The target is oleate-induced peroxisomal protein POX18 from Candida maltosa.

Target sequence: SVEVDGFNASPLFKELHEGLADKSKAEEAVKAVNAVIVITLKNKEGKEQSWVLDLKKAGTLAKVDGAAPKGDVQLILKDVDFVKLANNKVNGQKLFMNGKLKVKGNMMKATAIESVFKKLDPRPKL

Starting antibody Fv, each chain numbered sequentially: VH: QVQLVQSGAEVKKPGASVKVSCKAFGYTFTADYVHWVRQAPGQGLEWVGWILTEFGITNYAQKFQGRVTMTRDTSISTAYMELSRLRSDDTAVYYCARDHDGYPGRYIWGQGTMVTVSS VL: DIQMTQSPSSVSASVGDRVTIACRASESISDDLNWYQQRPGKAPQLLIYAANRLESGVPSRFSGSGSGTDFTLTINSLQPEDFATYYCQQVYEVPTTFGGGTKLEIK

All structures and outcomes here come from computational prediction, and none has been measured.

## Mutant 1: heavy 32, light 92

Heavy D32Q with light Y92E is predicted to bind more tightly than the starting design. Light E92 keeps the backbone hydrogen bond to target K100 and adds a salt bridge to it, while heavy Q32 trades a salt bridge with target K102 for a hydrogen bond. The new charge pair may outweigh the lost one, but neither swap is tested alone. This mutant becomes the incumbent.

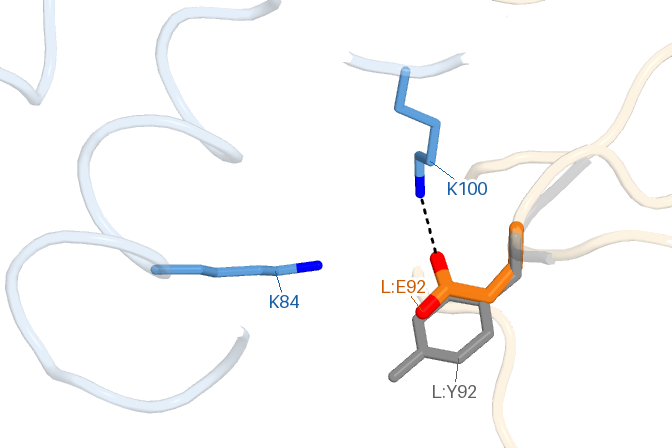
Light Y92E near target K84 and K100, with the old side chain in gray, the new one in orange and target residues in blue. Each close-up shows one of several predicted models, with close polar atoms joined by dashes; the description keeps to bonds found in a majority of the models.

## Mutant 2: heavy 32, light 30, 53 and 92

Heavy Q32D with light S30D, R53T and E92Y is more likely to bind than the incumbent, by the model. Two swaps are reversions, restoring the salt bridge from heavy 32 to target K102 and removing the one from light 92 to target K100. Light D30 forms a salt bridge with target K84, which serine only grazed. Light T53 gives up arginine's contacts with target K44 and E45, apart from a faint touch on the lysine.

Adding an acid and removing a base plausibly suits this lysine-rich surface. The new incumbent differs from the start only by light S30D and R53T.

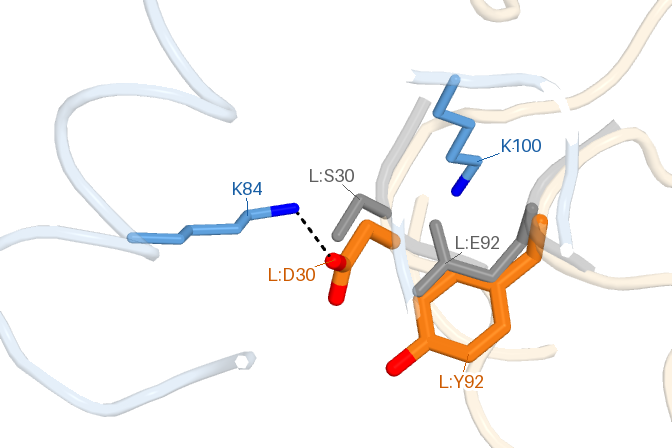
Light E92Y and S30D with target K84 and K100.

## Mutant 3: heavy 52

Heavy L52Y, in CDR-H2, is predicted to be beneficial. Leucine rested against target F96 alone. Tyrosine keeps that contact, reaches target K102 and hydrogen bonds to the backbone of target V103, while heavy Y33 also settles against target F96. The ring probably fits this spot better than leucine does, though the gain need not come from the hydrogen bond. The swap joins the incumbent.

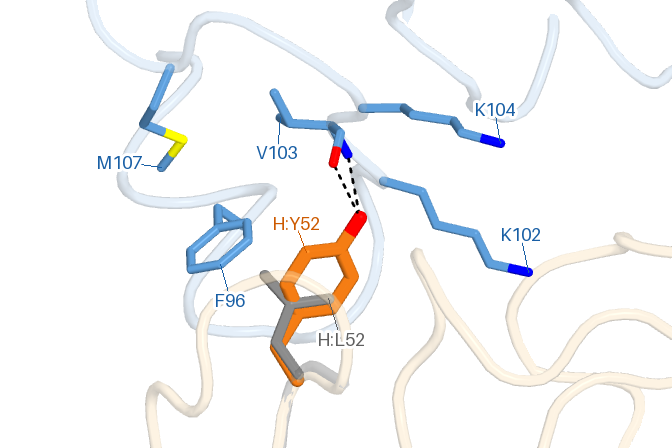
Heavy L52Y among target F96, K102, V103, K104 and M107.

## Mutant 4: heavy 50

Heavy W50Y is predicted to be neutral and is not kept. Tryptophan lies against target F96 and M97 and hydrogen bonds to the methionine's backbone. Tyrosine bonds to both backbones but packs only against the methionine, which heavy N59 no longer leans on. The extra polar contact may offset the lost packing.

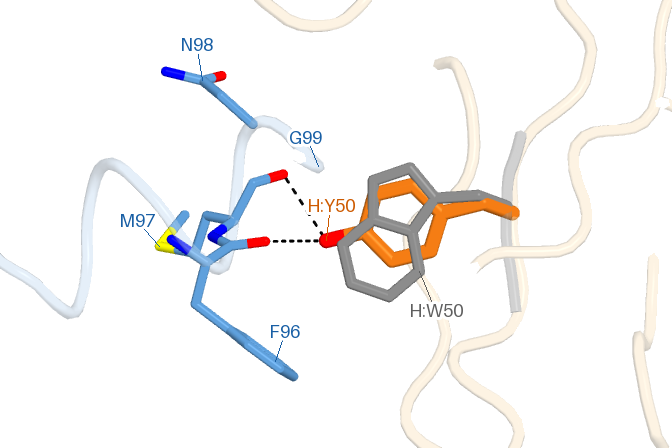
Heavy W50Y beside target F96, M97, N98 and G99.

## Mutant 5: light 52 and 53

With light N52D and T53N in CDR-L2, the Fv is about as likely to bind as before, by the model. Light D52 turns a hydrogen bond with target K44 into a salt bridge, and light N53 meets that lysine more fully and bonds to its backbone. Polar contacts on a loop lysine may gain little over contact with water. The incumbent stands.

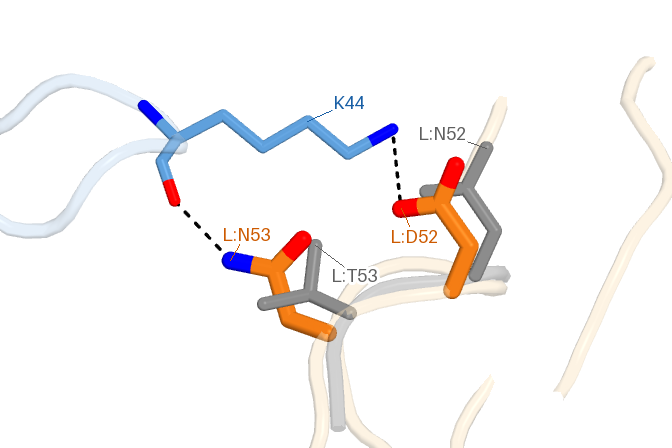
Light N52D and T53N around target K44.

## Mutant 6: heavy 33 and 103

Heavy Y33T with heavy Y103D is predicted to bind far more weakly, and both are dropped. In CDR-H1, heavy Y33 nestles against target F96, G99, L101 and K102 and hydrogen bonds to the backbone there, whereas threonine offers only a hydrogen bond to the lysine. In CDR-H3, heavy D103 gains a salt bridge to target K42 but loses tyrosine's reach to target N43, K44 and K78. The salt bridge from heavy D32 also goes. Removing two large rings probably leaves the interface poorly filled.

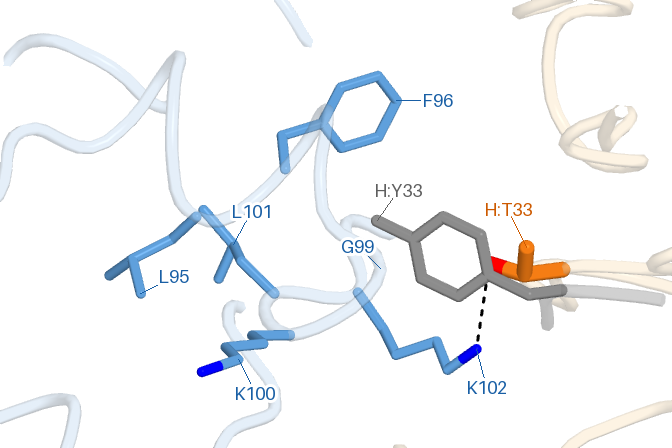
Heavy Y33T facing target F96, G99, L101 and K102.

## Mutant 7: heavy 59 and 103

Heavy N59M and Y103Q together are predicted to be slightly deleterious. Methionine stays against target M97 but cannot make asparagine's hydrogen bond to its backbone. Glutamine retains only target K42 among tyrosine's partners, and light D31 loses its salt bridge to target K44. Either swap could account for the small cost, and neither is retained.

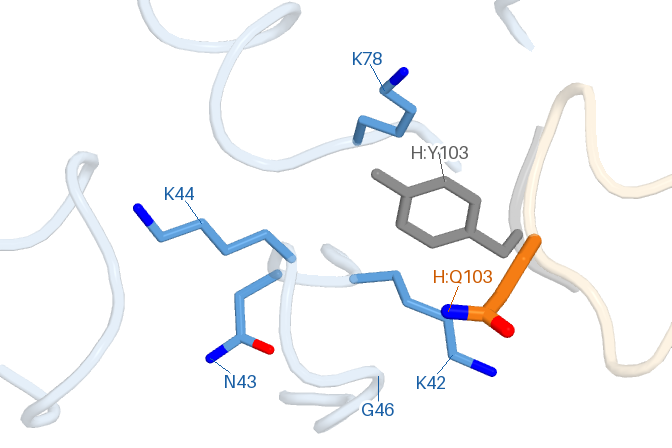
Heavy Y103Q near target K42, N43, K44 and K78.

## Mutant 8: light 50

Light A50Y leaves predicted binding essentially unchanged. The backbone hydrogen bond to target K44 survives, while side-chain contact moves from that residue to target K78. Heavy Y103 in turn leaves target N43, K44 and K78 for target G46. The added ring seems to redistribute contacts with no net benefit, so the incumbent keeps alanine.

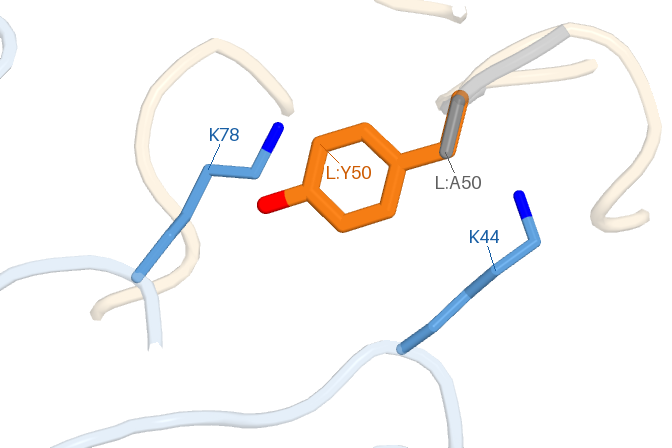
Light A50Y with target K44 and K78.

## Mutant 9: heavy 103, light 30, 53 and 93

Heavy Y103D with light D30E, T53W and E93Y is predicted to be neutral. Heavy D103 again exchanges broad packing for a salt bridge to target K42, and light E30 preserves the bridge to target K84. The new rings at light 53 and 93 hardly reach the target, like the residues they replace. The incumbent is unchanged. Since heavy Y103D is tolerated here, heavy Y33T is the likelier cause of the drop in mutant 6.

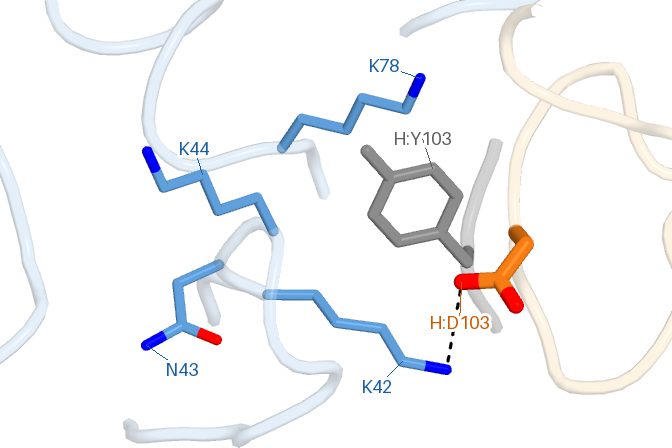
Heavy Y103D beside target K42, N43, K44 and K78.

## Mutant 10: heavy 57 and 103

The pair heavy I57L and Y103E makes binding less likely, by the model, and is set aside. Leucine meets target F96 as isoleucine did. Glutamate touches only target K42, without a salt bridge, and light D31 and A50 lose their hold on target K44. Loosening around that lysine may contribute, though an effect of the leucine cannot be excluded.

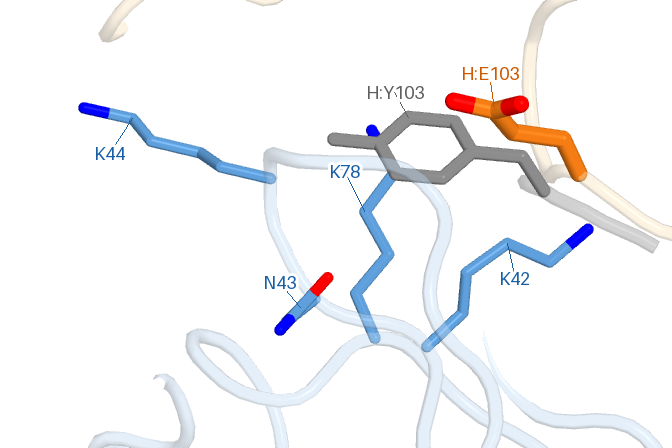
Heavy Y103E with target K42, N43, K44 and K78.

## Mutant 11: heavy 33, 52 and 55, light 30

Heavy Y33L, Y52V and F55W with light D30A are predicted to be strongly deleterious. Heavy L33 loses tyrosine's hydrogen bonds and touches only target G99, and heavy V52 has no lasting contact. Heavy W55 stays on target M107 and bonds to the backbone of target V103, while light A30 forfeits the salt bridge to target K84. Thinner packing around target F96 is a likely cause, but the swaps cannot be separated. None is carried forward.

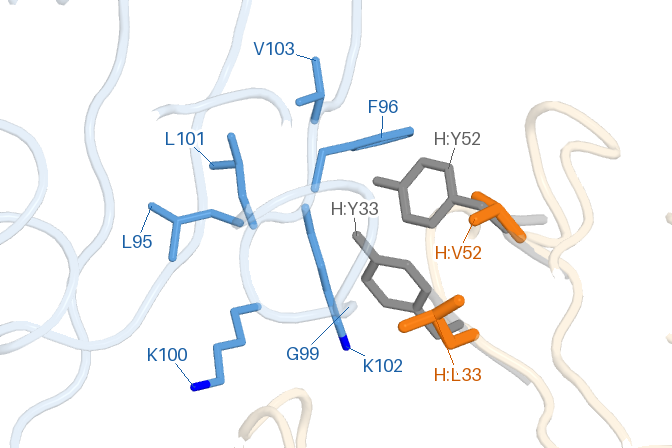
Heavy Y33L and Y52V near target F96, G99, L101, K102 and V103.

## Mutant 12: heavy 31 and 33, light 52 and 92

Heavy A31S and Y33F with light N52D and Y92D give a mutant predicted to bind about as tightly as the incumbent, which stays. Heavy F33 loses the hydroxyl's hydrogen bonds but keeps all the ring's packing partners, and heavy S31 eases away from target K104. Light D52 and D92 add salt bridges to target K44 and K100, respectively. Set beside threonine and leucine, phenylalanine suggests that the ring matters most at heavy 33, although the new bridges could mask a cost.

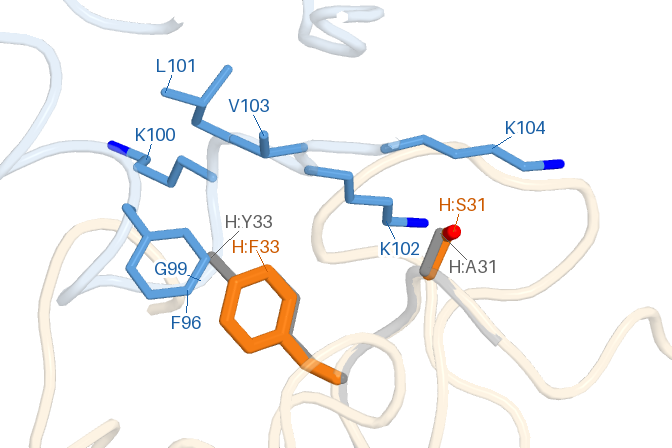
Heavy Y33F and A31S with target F96, G99, L101, K102 and K104.

## Mutant 13: heavy 52

The single swap heavy Y52I is predicted to be neutral, and tyrosine remains. Isoleucine touches target F96 but gives up target K102 and the hydrogen bond to target V103, while heavy Y33 and W50 lose their packing against target F96. That hydrogen bond therefore seems dispensable. The contacts do not explain why isoleucine matches tyrosine when leucine falls short.

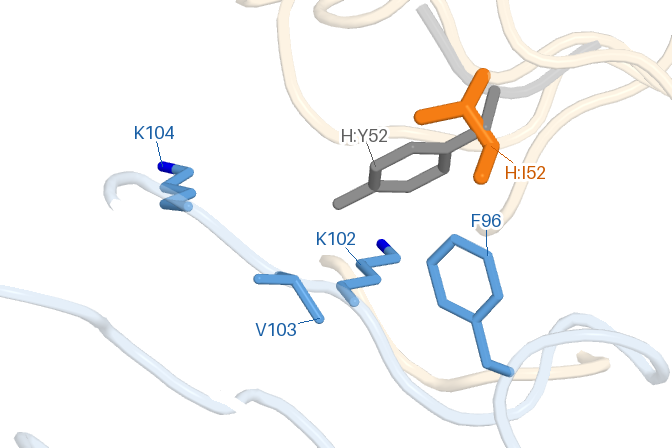
Heavy Y52I near target F96, K102, V103 and K104.

## Mutant 14: heavy 103

By the model, heavy Y103F makes binding neither more nor less likely. Phenylalanine still lies against target K42 and K78, though no longer against target N43 and K44. A ring can rest along the hydrocarbon part of a lysine without a hydroxyl, which may explain the tolerance. The incumbent keeps tyrosine.

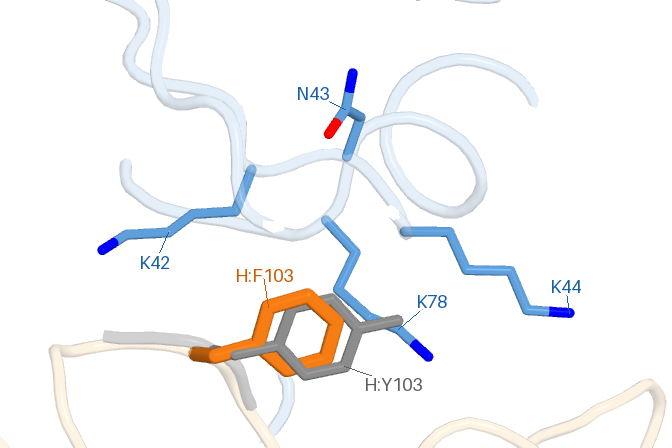
Heavy Y103F alongside target K42, N43, K44 and K78.

## Mutant 15: heavy 31, 32, 57 and 59

With heavy A31Y, D32Y, I57W and N59V, the Fv is predicted to bind more weakly. Heavy Y31 adds a backbone hydrogen bond to target K102 and heavy W57 extends to target M107, but heavy V59 scarcely reaches target M97. Target K102 loses its salt bridges to heavy 32 and heavy D99, pairing with heavy D101 instead. Disturbed charge pairing or the added bulk may be responsible. The incumbent holds.

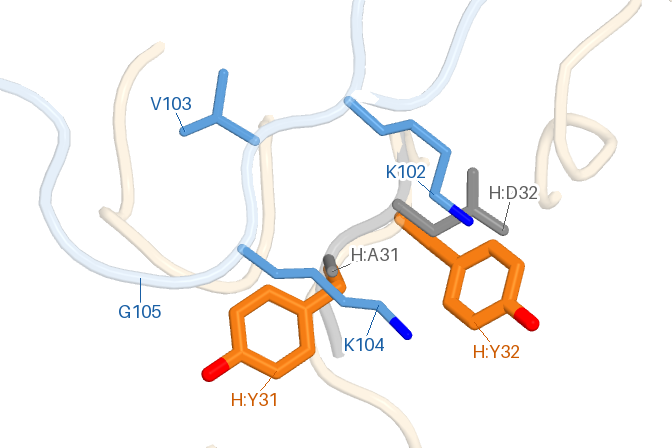
Heavy A31Y and D32Y beside target K102, V103, K104 and G105.

## Mutant 16: light 53 and 94

Light T53H with light V94E is predicted to be deleterious and is not adopted. Histidine makes fuller contact with target K44, and glutamate in CDR-L3 keeps valine's packing and backbone hydrogen bond with target N98. These local contacts do not explain the decline. It may be indirect, since heavy W50 and light A50 lose their hydrogen bonds to target M97 and K44, respectively.

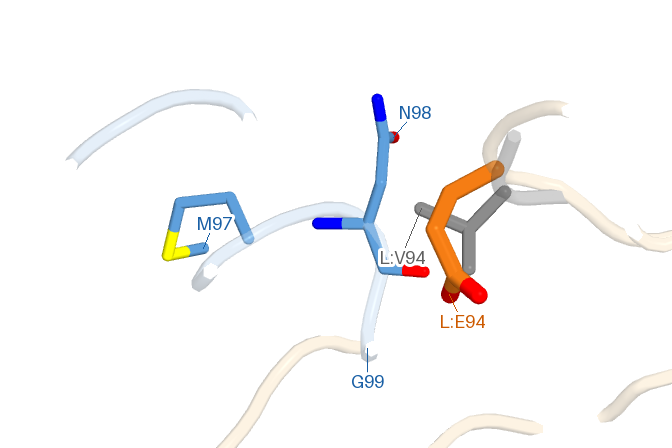
Light V94E next to target M97, N98 and G99.

## Mutant 17: heavy 31, 57, 59 and 103

Combining heavy A31D, I57W, N59F and Y103E makes the Fv far less likely to bind, by the model. Heavy D31 gains a salt bridge to target K104, and heavy W57 reaches target M107. However, heavy F59 loses the hydrogen bond to the backbone of target M97, heavy E103 keeps only target K42, and light A50 and N52 lose contacts with target K44. Heavy I57W and Y103E each appeared in an earlier unfavorable mutant, so both are suspects. All four swaps are discarded.

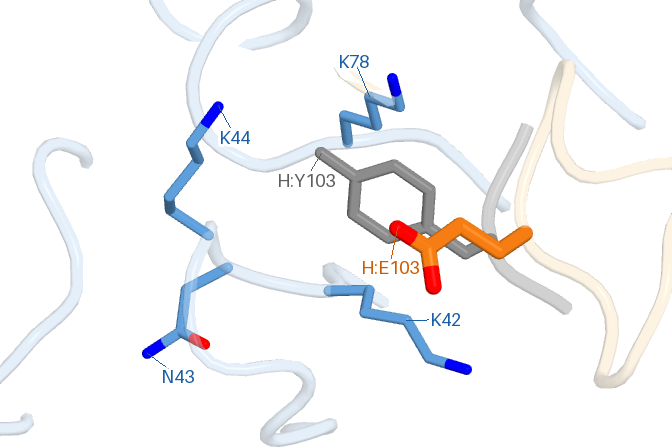
Heavy Y103E facing target K42, N43, K44 and K78.

## Mutant 18: heavy 59

Heavy N59I alone is predicted to be neutral. Asparagine's packing and hydrogen bond at target M97 disappear, and isoleucine finds no stable partner. New contacts elsewhere, including heavy I57 with target M107, may compensate. Losing the asparagine's contacts is thus unlikely by itself to explain mutants 7, 15 and 17. The incumbent stays.

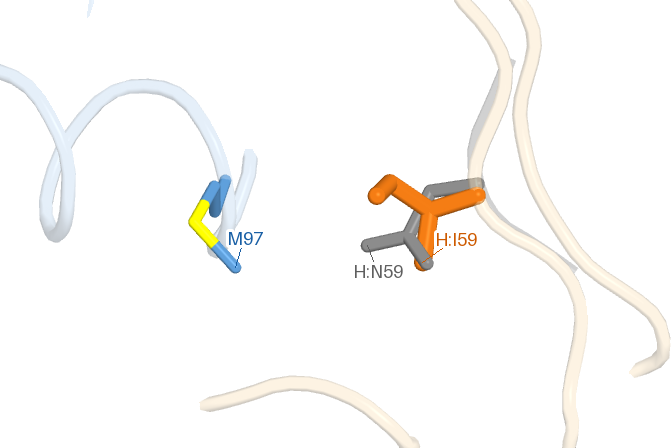
Heavy N59I with target M97.

## Mutant 19: heavy 32 and 99

Heavy D32Q with heavy D99Q is predicted to bind about as tightly as the incumbent and does not replace it. Both aspartates formed salt bridges with target K102. Heavy Q32 now hydrogen bonds to that lysine, and heavy Q99 to the backbone of target G99. Neutral polar partners appear able to stand in for the charges here.

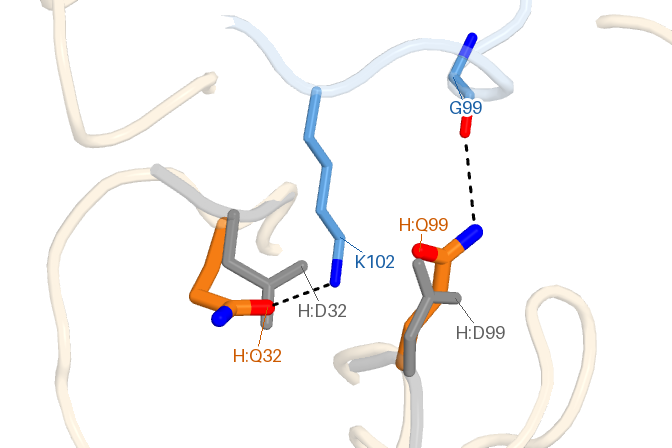
Heavy D99Q and D32Q near target G99 and K102.

## The final design

The best design overall is mutant 3, which carries heavy L52Y, light S30D and light R53T. It is far more likely to bind than the start, by the model, and its interface is predicted with confidence.

Final sequence: VH: QVQLVQSGAEVKKPGASVKVSCKAFGYTFTADYVHWVRQAPGQGLEWVGWIYTEFGITNYAQKFQGRVTMTRDTSISTAYMELSRLRSDDTAVYYCARDHDGYPGRYIWGQGTMVTVSS VL: DIQMTQSPSSVSASVGDRVTIACRASESIDDDLNWYQQRPGKAPQLLIYAANTLESGVPSRFSGSGSGTDFTLTINSLQPEDFATYYCQQVYEVPTTFGGGTKLEIK

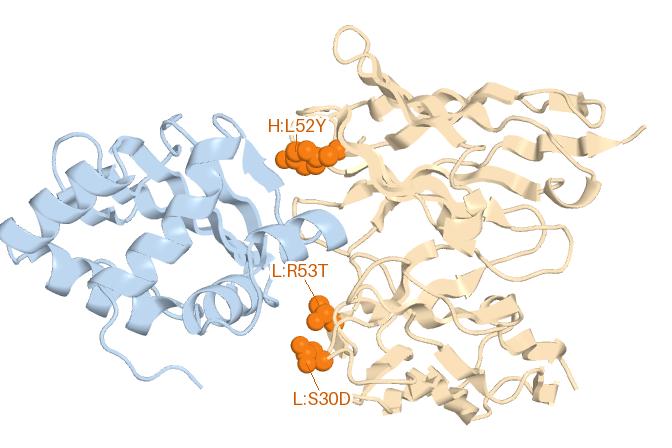
The whole final complex, with the target in pale blue, the binder in pale orange and side chains that differ from the start as orange spheres.

## What POX18 wants from a binder

The predictions favor aromatic and hydrophobic side chains over the target stretch from F96 to M107, supplied by heavy 33, 50, 52, 55 and 57. Heavy 33 appears to need a ring, either tyrosine or phenylalanine. Heavy 50 accepts tryptophan or tyrosine, and heavy 52 does better with tyrosine than leucine, with isoleucine a comparable alternative to tyrosine.

Around this core, they favor an acidic light chain facing the target's lysines: aspartate or glutamate at light 30 for target K84, together with an uncharged residue in place of light R53. Light D31 and D32 pair with target K44, K78 and K100, though neither is varied. Heavy 32 and 99 can be acids or amides, and tyrosine or phenylalanine is the safest choice at heavy 103.

The swaps to avoid are non-aromatic residues at heavy 33 and, more tentatively, heavy Y103E, heavy I57W and light V94E, all seen only in combination with others. Extra salt bridges to target K44 bring no clear predicted gain, and a new charge pair is an unreliable substitute for aromatic packing.